# A helical minibinder for an Acidihalobacter TfoX N-terminal domain-containing protein

Target sequence: MAKPHPDSEFVAYVLELMQPLGPVRARRMFGGHGLFLDDRMFALIVHGTLYLKTDDQNRKAFERHGLPPFSYTARNRVVSIAYHQAPEDSLEDADAMRAWAQSARAASLRAAR

Starting binder sequence: DSNLIKLHLFLLVEEKAEGATAKEAEKMAEKIFEKILKSDKKLSPKEIEKIIDDVVKEWEAVQ

Backbone model:
Amino acid sequence: MAKPHPDSEFVAYVLELMQPLGPVRARRMFGGHGLFLDDRMFALIVHGTLYLKTDDQNRKAFERHGLPPFSYTARNRVVSIAYHQAPEDSLEDADAMRAWAQSARAASLRAAR
Amino acid sequence: DSNLIKLHLFLLVEEKAEGATAKEAEKMAEKIFEKILKSDKKLSPKEIEKIIDDVVKEWEAVQ
Repeated sequence: MAKPHPDSEFVAYVLELMQPLGPVRARRMFGGHGLFLDDRMFALIVHGTLYLKTDDQNRKAFERHGLPPFSYTARNRVVSIAYHQAPEDSLEDADAMRAWAQSARAASLRAAR
Repeated sequence: DSNLIKLHLFLLVEEKAEGATAKEAEKMAEKIFEKILKSDKKLSPKEIEKIIDDVVKEWEAVQ
């Protein structure tokens, strides 16, 4: 039996906020949790922070709100991926979460084509 | 540390391996990570990209 992840309560809270999107599933993977719809990842939670998938079409909205991409250090280099921090108001309001999370879901669907 | 690298590899595989399930992409990410670890020398970005492409091609070949 695996030990509970430190982020488990936060993951459950985010899933509750995301219910209007449909049956979002969290999967513990590597150092965090992936959030999936239709077996396509559109969000991730690492160290208590929610990140939402971006691409060329939705990235500017995140940048305008000062929302940085997820990044980590490998071999003294900062590496960034196309998942940007969710705005704080999305964590406080289900309607805001729906809008921002749907933007990420749209990006994940575009990537699947 | 190694988990974050594997997560990044998973995301790269998910973009390249059209039609792969999350479980298949996770397996490919682990396989790529193992190949990187087995190298006795520091791999360039191009060499890592080659490993990723080869693992995805192997998966495609058995679909």

The target is a TfoX N-terminal domain-containing protein from Acidihalobacter, and the site lies mostly on its strands and loops. It offers nonpolar surface at Met29, Phe30, Phe36 and Met41, and at Phe70, Tyr72, Ile81 and Tyr83. Its charged residues include Arg27, Asp39, Arg40, Lys53 and Arg75. The 63-residue binder meets this site mainly through helix 1, with further contacts from helix 2 and a loop.

All structures and binding effects described here are computed, and none is measured. Each trial mutates the working design, meaning the best design so far, which stays unchanged unless a variant improves on it.

## The contact faces of helices 1 and 2

In trial 1, L7A is predicted to reduce affinity compared with the starting design. The binder's Leu7, in helix 1, rests against the target's Phe30. With alanine there, no reliable bound arrangement emerges, so there are no new contacts to inspect. A reasonable inference is that a methyl group is too short to cover the aromatic ring as leucine does.

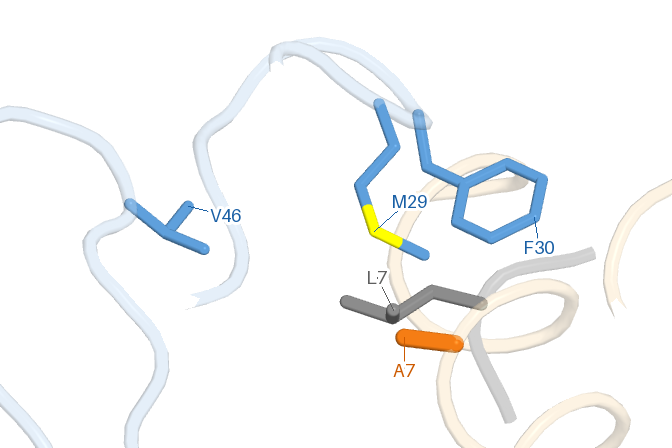
L7A is shown with the old side chain in gray, the new one in orange, and target residues Met29, Phe30 and Val46 in blue. Each close-up shows one of several predicted models, with close polar atoms joined by dashes; the text counts only contacts that most of the models share.

Following E15Y in trial 2, the target is expected to be bound less well than by the starting design. The binder's Glu15, farther along helix 1, forms a salt bridge with the target's Lys53. The tyrosine variant cannot be placed on the target with confidence. Either the missing charge or the added bulk could be responsible.

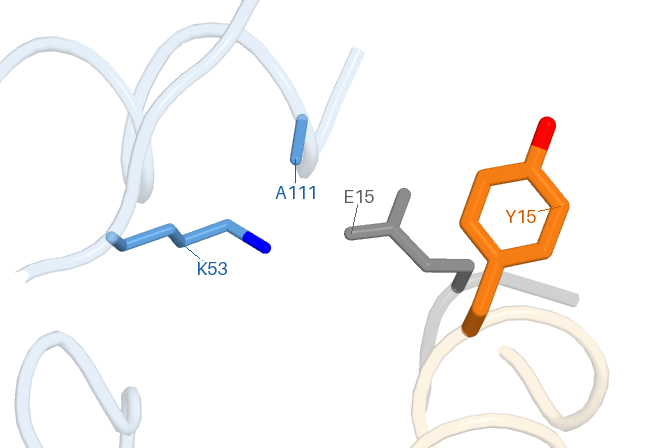
E15Y is shown with target residues Lys53 and Ala111.

Trial 3 introduces A22S, and the modelled hold on the target is far firmer than the starting design's. In helix 2, the binder's Ala22 lies against the target's Phe36. Serine keeps that contact and adds hydrogen bonds to the target's Arg27 and Asp39, with its backbone also bonding to Asp39. The hydroxyl probably suits this spot because it can both donate and accept hydrogen bonds while taking up little extra room. A22S enters the working design.

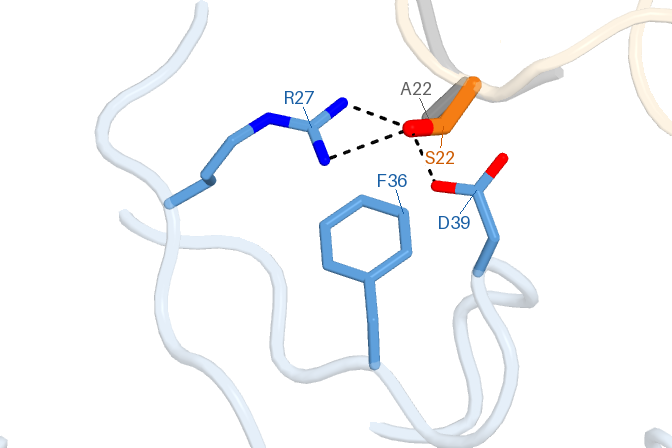
A22S is shown with target residues Arg27, Phe36 and Asp39.

## Helix 1 and the binder's loop

Trial 4 pairs N3T with L4W and is predicted to reduce affinity relative to the working design. The binder's Asn3 touches the target's Phe30; threonine retains this, bonds to the Phe30 backbone and reaches Val46. The binder's Leu4 lies on the target's Phe70 and Tyr72, and tryptophan extends that footprint to Leu44, Val46, Tyr51 and Ile81.

Farther along the helix, however, the binder's Phe10, Glu14 and Glu15 lose their respective links to the target's Phe36, Met41 backbone and Lys53. Added bulk at one end may unseat the rest of the helix, although the two mutations cannot be judged separately.

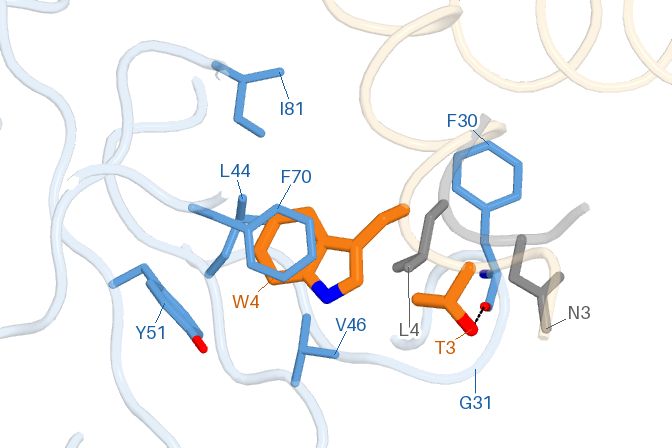
N3T and L4W are shown with target residues including Phe30, Leu44, Val46, Tyr51 and Phe70.

After E15N in trial 5, the target is expected to be bound far more weakly than by the working design. The binder's Glu15 pairs with the target's Lys53 and rests on Ala111, whereas the shorter, neutral asparagine only grazes Ala111. The binder also loses the contacts of Phe10 and Glu14 with the target's Met41, and the hydrogen bond from Ser22 to the target's Arg27. The large penalty may reflect this wider loosening.

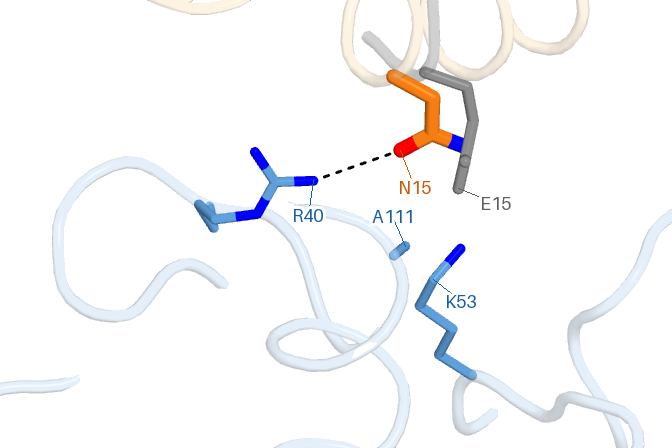
E15N is shown with target residues Arg40, Lys53 and Ala111.

Judged against the working design, the K42P variant of trial 6 has a much looser predicted hold. The binder's Lys42 sits in a loop and leans on the target's Arg75, despite their like charges. Proline removes that repulsion but makes no lasting contact. The binder's Ser22 gains a bond to the target's Asp39 backbone, yet its Phe10, Glu14 and Glu15 lose the same links as in trial 4. Proline restricts backbone geometry, so it may reshape the loop and alter how the helices sit.

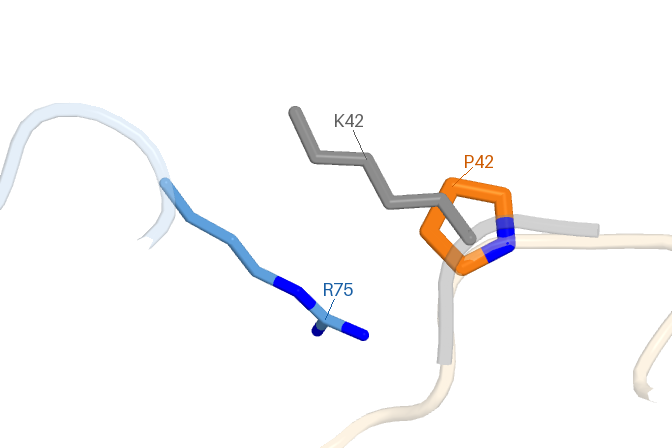
K42P is shown with target residue Arg75.

In trial 7, I5M and L11V together are predicted to enhance affinity over the working design. Little changes at these helix 1 positions: Met5, like Ile5, only brushes the target's Tyr72, and Val11, like Leu11, rests on the target's Tyr83. Elsewhere, the binder's Leu7 gains contact with the target's Met29, while the target's Phe30 gains the binder's Ala29 as a partner and loses Phe10. The binder may be settling differently, but the local contacts do not explain the gain, and neither mutation can take sole credit. Both join A22S in the working design.

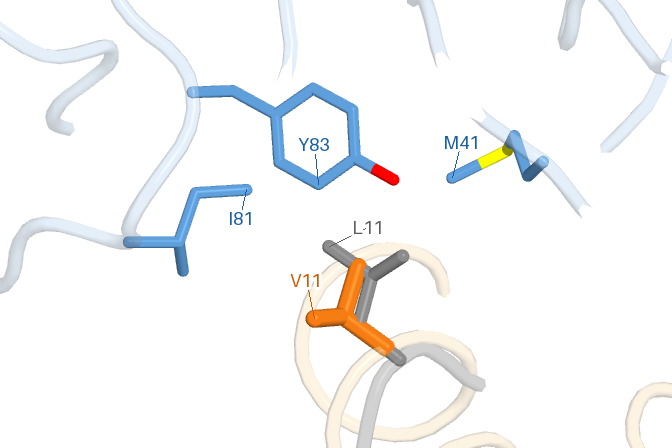
L11V is shown with target residues Met41, Ile81 and Tyr83.

## The target's Phe30 loop and charged strands

Following L7P and E26Q in trial 8, the target is expected to be bound far less well than by the working design. Beforehand, the binder's Leu7 nestles among the target's Met29, Phe30 and Leu44, while Glu26 in binder helix 2 pairs with Arg27 and touches Phe30. The variant yields no trustworthy complex. Proline tends to break helices and glutamine lacks the charge for a salt bridge, so either mutation could contribute.

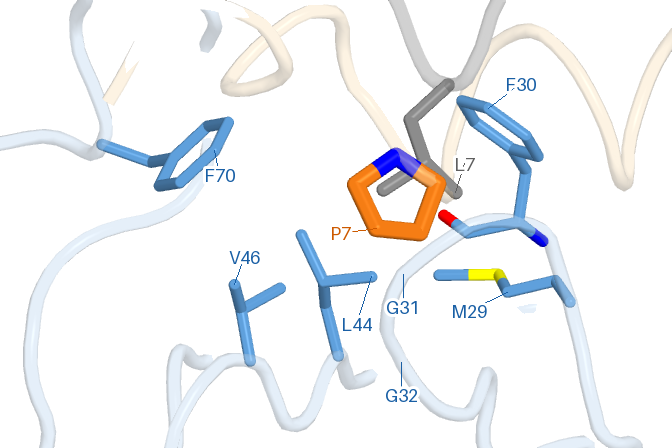
L7P is shown with target residues including Met29, Phe30, Leu44 and Val46.

Trial 9 applies E15N again, and the modelled hold is about as firm as the working design's. The salt bridge from the binder's Glu15 to the target's Lys53 disappears, leaving asparagine in faint contact with Arg40, Lys53 and Ala111. The wider losses of trial 5 do not recur. With Met5 and Val11 present, the binder seems to depend less on this bridge, which illustrates how a mutation's cost can vary with the surrounding sequence. The working design keeps Glu15.

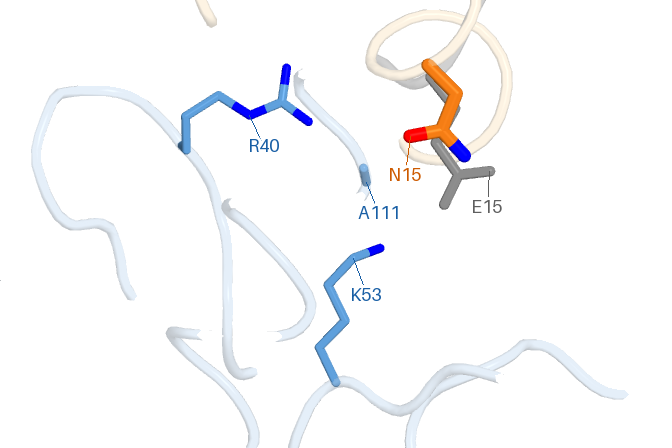
E15N is shown beside the target's Arg40, Lys53 and Ala111.

In trial 10, E14Q is predicted to lower affinity compared with the working design. At this helix 1 position, both glutamate and glutamine lie against the target's Arg40 and hydrogen-bond to its Met41 backbone, so the contacts do not explain the difference. The side chains are similar in shape, which points to charge. A carboxylate may be drawn toward Arg40 even without a salt bridge, and may accept a stronger hydrogen bond.

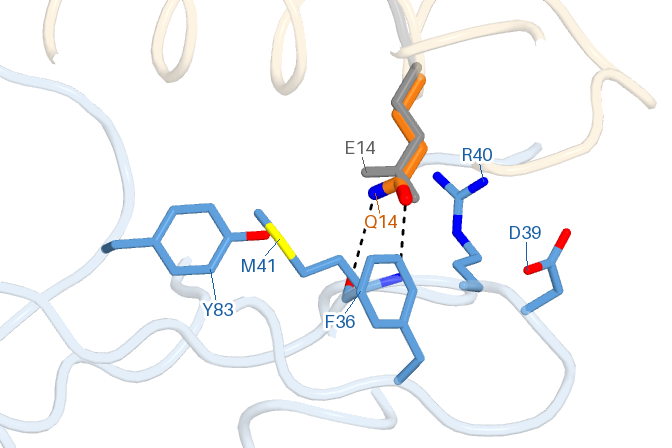
E14Q is shown with target residues Phe36, Asp39, Arg40, Met41 and Tyr83.

With L7A repeated in trial 11, the target is expected to be bound more weakly than by the working design. The binder's Leu7 reaches the target's Met29, Phe30 and Leu44, but alanine reaches only Phe30. That ring also regains contact with the binder's Phe10 and loses Ala29. This supports the inference from trial 1 that position 7 needs enough nonpolar bulk to cover its patch.

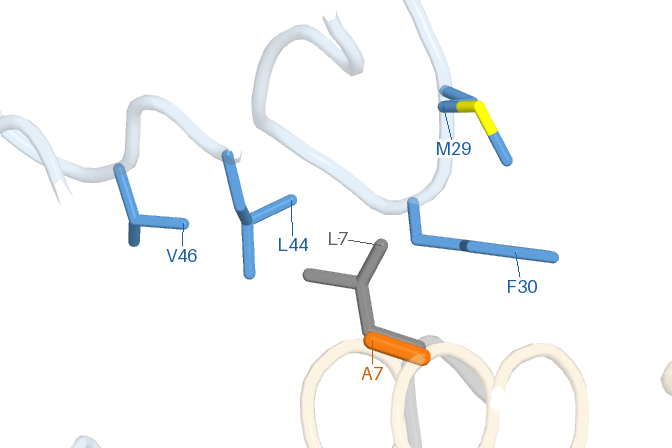
L7A is shown with target residues Met29, Phe30, Leu44 and Val46.

## Helix 1 between the target's Tyr72 and Met41

Trial 12 combines L4R and E14D, and the computed hold is far looser than the working design's. The binder's Arg4 keeps leucine's contacts with the target's Phe70 and Tyr72 and adds a hydrogen bond to the Ser71 backbone. The binder's Met5 also settles onto Tyr72. At binder position 14, aspartate gives up the target's Arg40 and Met41 and finds no stable partner. It has glutamate's charge but is one methylene shorter, which suggests that reach matters too, though L4R may share the blame.

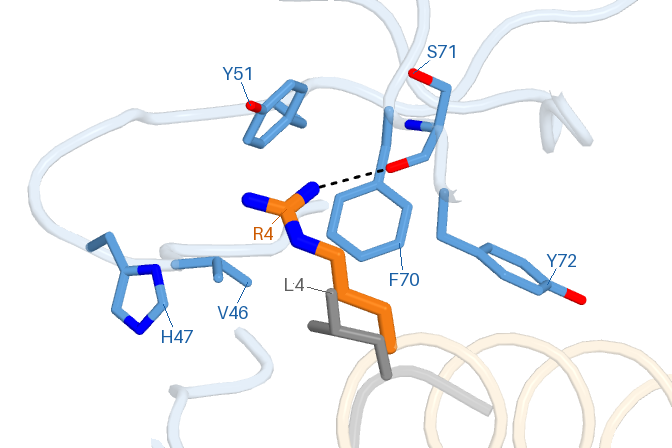
L4R is shown with target residues including Phe70, Ser71 and Tyr72.

In trial 13, E14Q with K23E is predicted to reduce affinity relative to the working design. The binder's Gln14 retains glutamate's contacts with the target's Arg40 and Met41 and adds a bond from its own backbone to Arg40. Position 23 in helix 2 only skims the target's Arg27, whichever charge it carries. Meanwhile, the binder's Leu7 loses the target's Met29, and its Ser22 loses a backbone hydrogen bond to Arg27. E14Q is already unfavorable alone, and K23E does not rescue it.

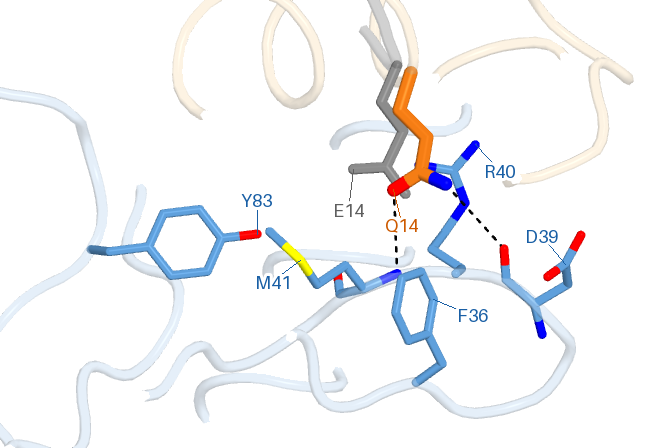
E14Q is shown beside the target's Phe36, Asp39, Arg40, Met41 and Tyr83.

Following H8I and E14W in trial 14, the target is expected to be bound less tightly than by the working design. The binder's His8 hydrogen-bonds to the target's Tyr72 and lies against Tyr72 and Ile81. Isoleucine cannot make that bond and instead touches Phe70, Tyr72 and Val79. The binder's Trp14 trades glutamate's Arg40 contact and Met41 hydrogen bond for packing against the target's Phe36, Met41 and Arg113, with a backbone bond to Arg113.

The whole binder shifts. Its Asp1 and Met5 engage the target's Tyr72, its Leu4 leaves Phe70 and meets His47, and its Leu7 and Phe10 lose Phe30 and Phe36, respectively. The new contacts apparently fail to repay those lost, although neither mutation is isolated here.

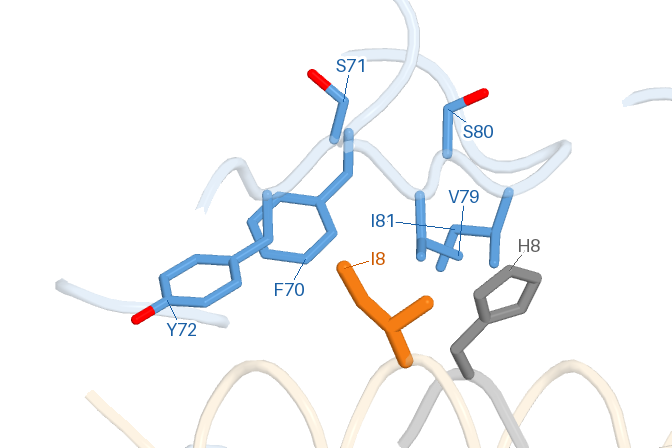
H8I is shown with target residues including Phe70, Tyr72, Val79 and Ile81.

## Packing around the target's Phe30 and Phe70

Judged against the working design, the E26Y variant of trial 15 has a looser predicted hold. The binder's Glu26 forms a salt bridge with the target's Arg27 and touches Phe30. Tyrosine covers Met29 and Phe30 but forfeits the bridge. The binder's Leu7 also loses Met29, and its Ser22 loses the backbone bond to Arg27. New contacts from the binder's Glu14 backbone to the target's Arg40, and from its Glu18 to Arg113, do not compensate. An acidic partner for Arg27 seems more useful here than extra aromatic surface.

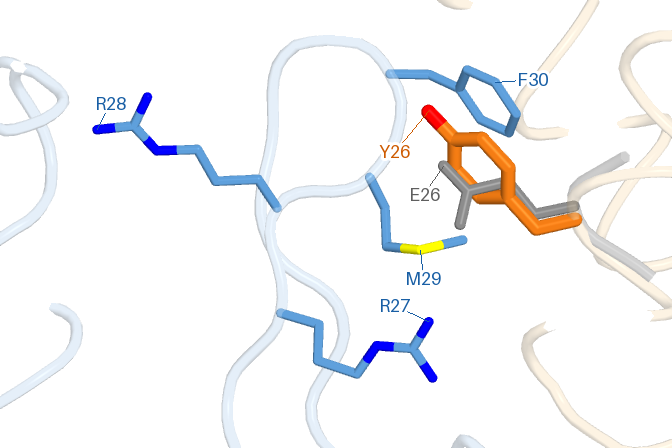
E26Y is shown with target residues Arg27, Arg28, Met29 and Phe30.

In trial 16, L4A is predicted to enhance affinity compared with the working design. Near the start of binder helix 1, alanine touches the target's Phe70 and Tyr72, as leucine does, so the contacts alone offer no explanation. A small side chain that favors helices may let this end sit more comfortably against the rings. That would fit the tryptophan and arginine variants, though each carries a second mutation. L4A is carried into the working design.

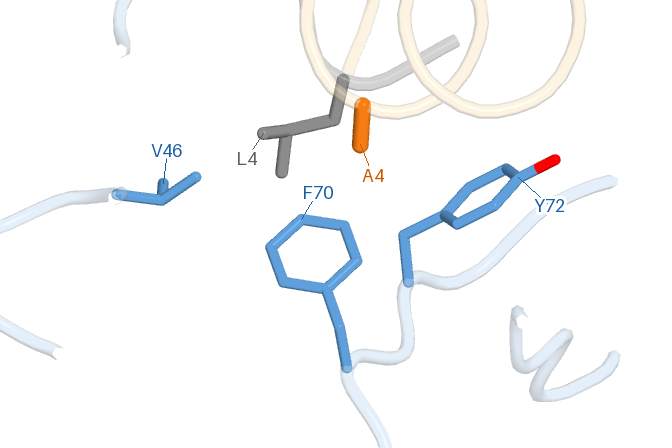
L4A is shown with target residues Val46, Phe70 and Tyr72.

After L7S in trial 17, the target is expected to be bound far more weakly than by the working design. The binder's Leu7 presses against the target's Met29 and Phe30, whereas serine makes only glancing contact with these and Gly31. The binder's Phe10 picks up Phe30 without making good the loss. Serine probably leaves this nonpolar patch poorly covered, and its hydroxyl finds no hydrogen-bond partner on the target as it does at position 22.

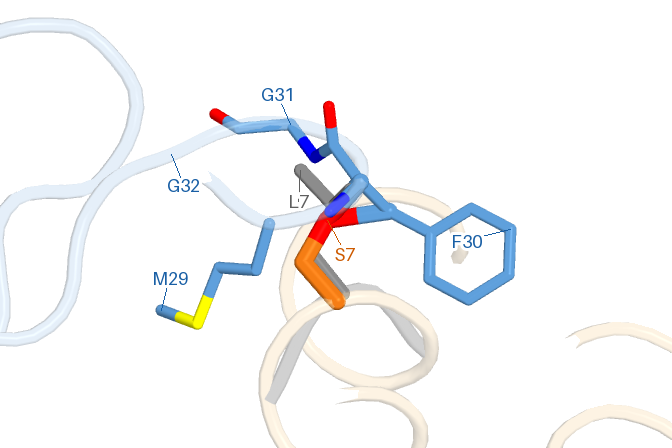
L7S is shown with target residues Met29, Phe30, Gly31 and Gly32, with the old binder laid onto the new pose.

## What the target wants from a binder

The best design overall comes from trial 16 and carries L4A, I5M, L11V and A22S. It is predicted to bind far better than the starting design, and its interface is modelled with confidence.

Final binder sequence: DSNAMKLHLFVLVEEKAEGATSKEAEKMAEKIFEKILKSDKKLSPKEIEKIIDDVVKEWEAVQ

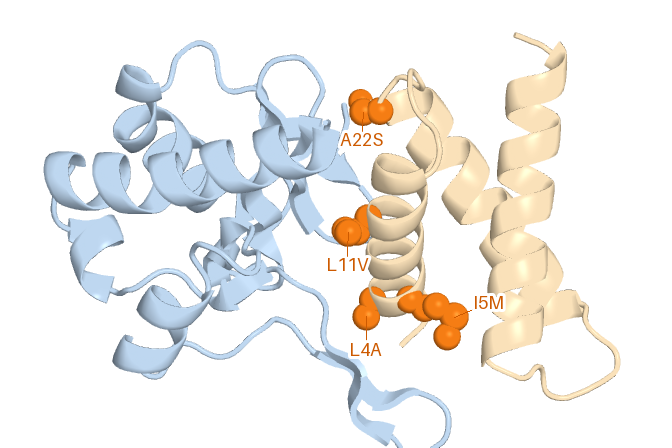
The whole final complex is shown with the target in pale blue, the binder in pale orange, and side chains that differ from the start as orange spheres.

The predictions favor a nonpolar face on helix 1, supported by well-placed polar groups. Binder position 7 needs a substantial hydrophobic side chain, such as leucine, against the target's Met29 and Phe30. The binder's Phe10 covers the target's Met29, Phe36 and Met41, and its His8 bonds to Tyr72, though neither is tested alone. Alanine is preferred at position 4, facing the target's Phe70 and Tyr72, while Met5 and Val11 are supported only as a pair.

Among the binder's polar residues, the predictions favor a small hydroxyl side chain at position 22 for the target's Arg27 and Asp39, glutamate at 14 for Arg40 and the Met41 backbone, and glutamate at 26 for Arg27. Glutamate at 15, opposite the target's Lys53, is the safest choice tried, although its importance varies with the rest of the sequence.

The predictions argue against small or polar residues at binder position 7, tyrosine at 15 or 26, loss of charge at 14, and proline at loop position 42. Less directly, they disfavor bulk at 4, proline at 7 and a shortened side chain at 14. Above all, they favor new contacts that leave the binder's links to the target's Arg27, Phe30 and Met41 in place.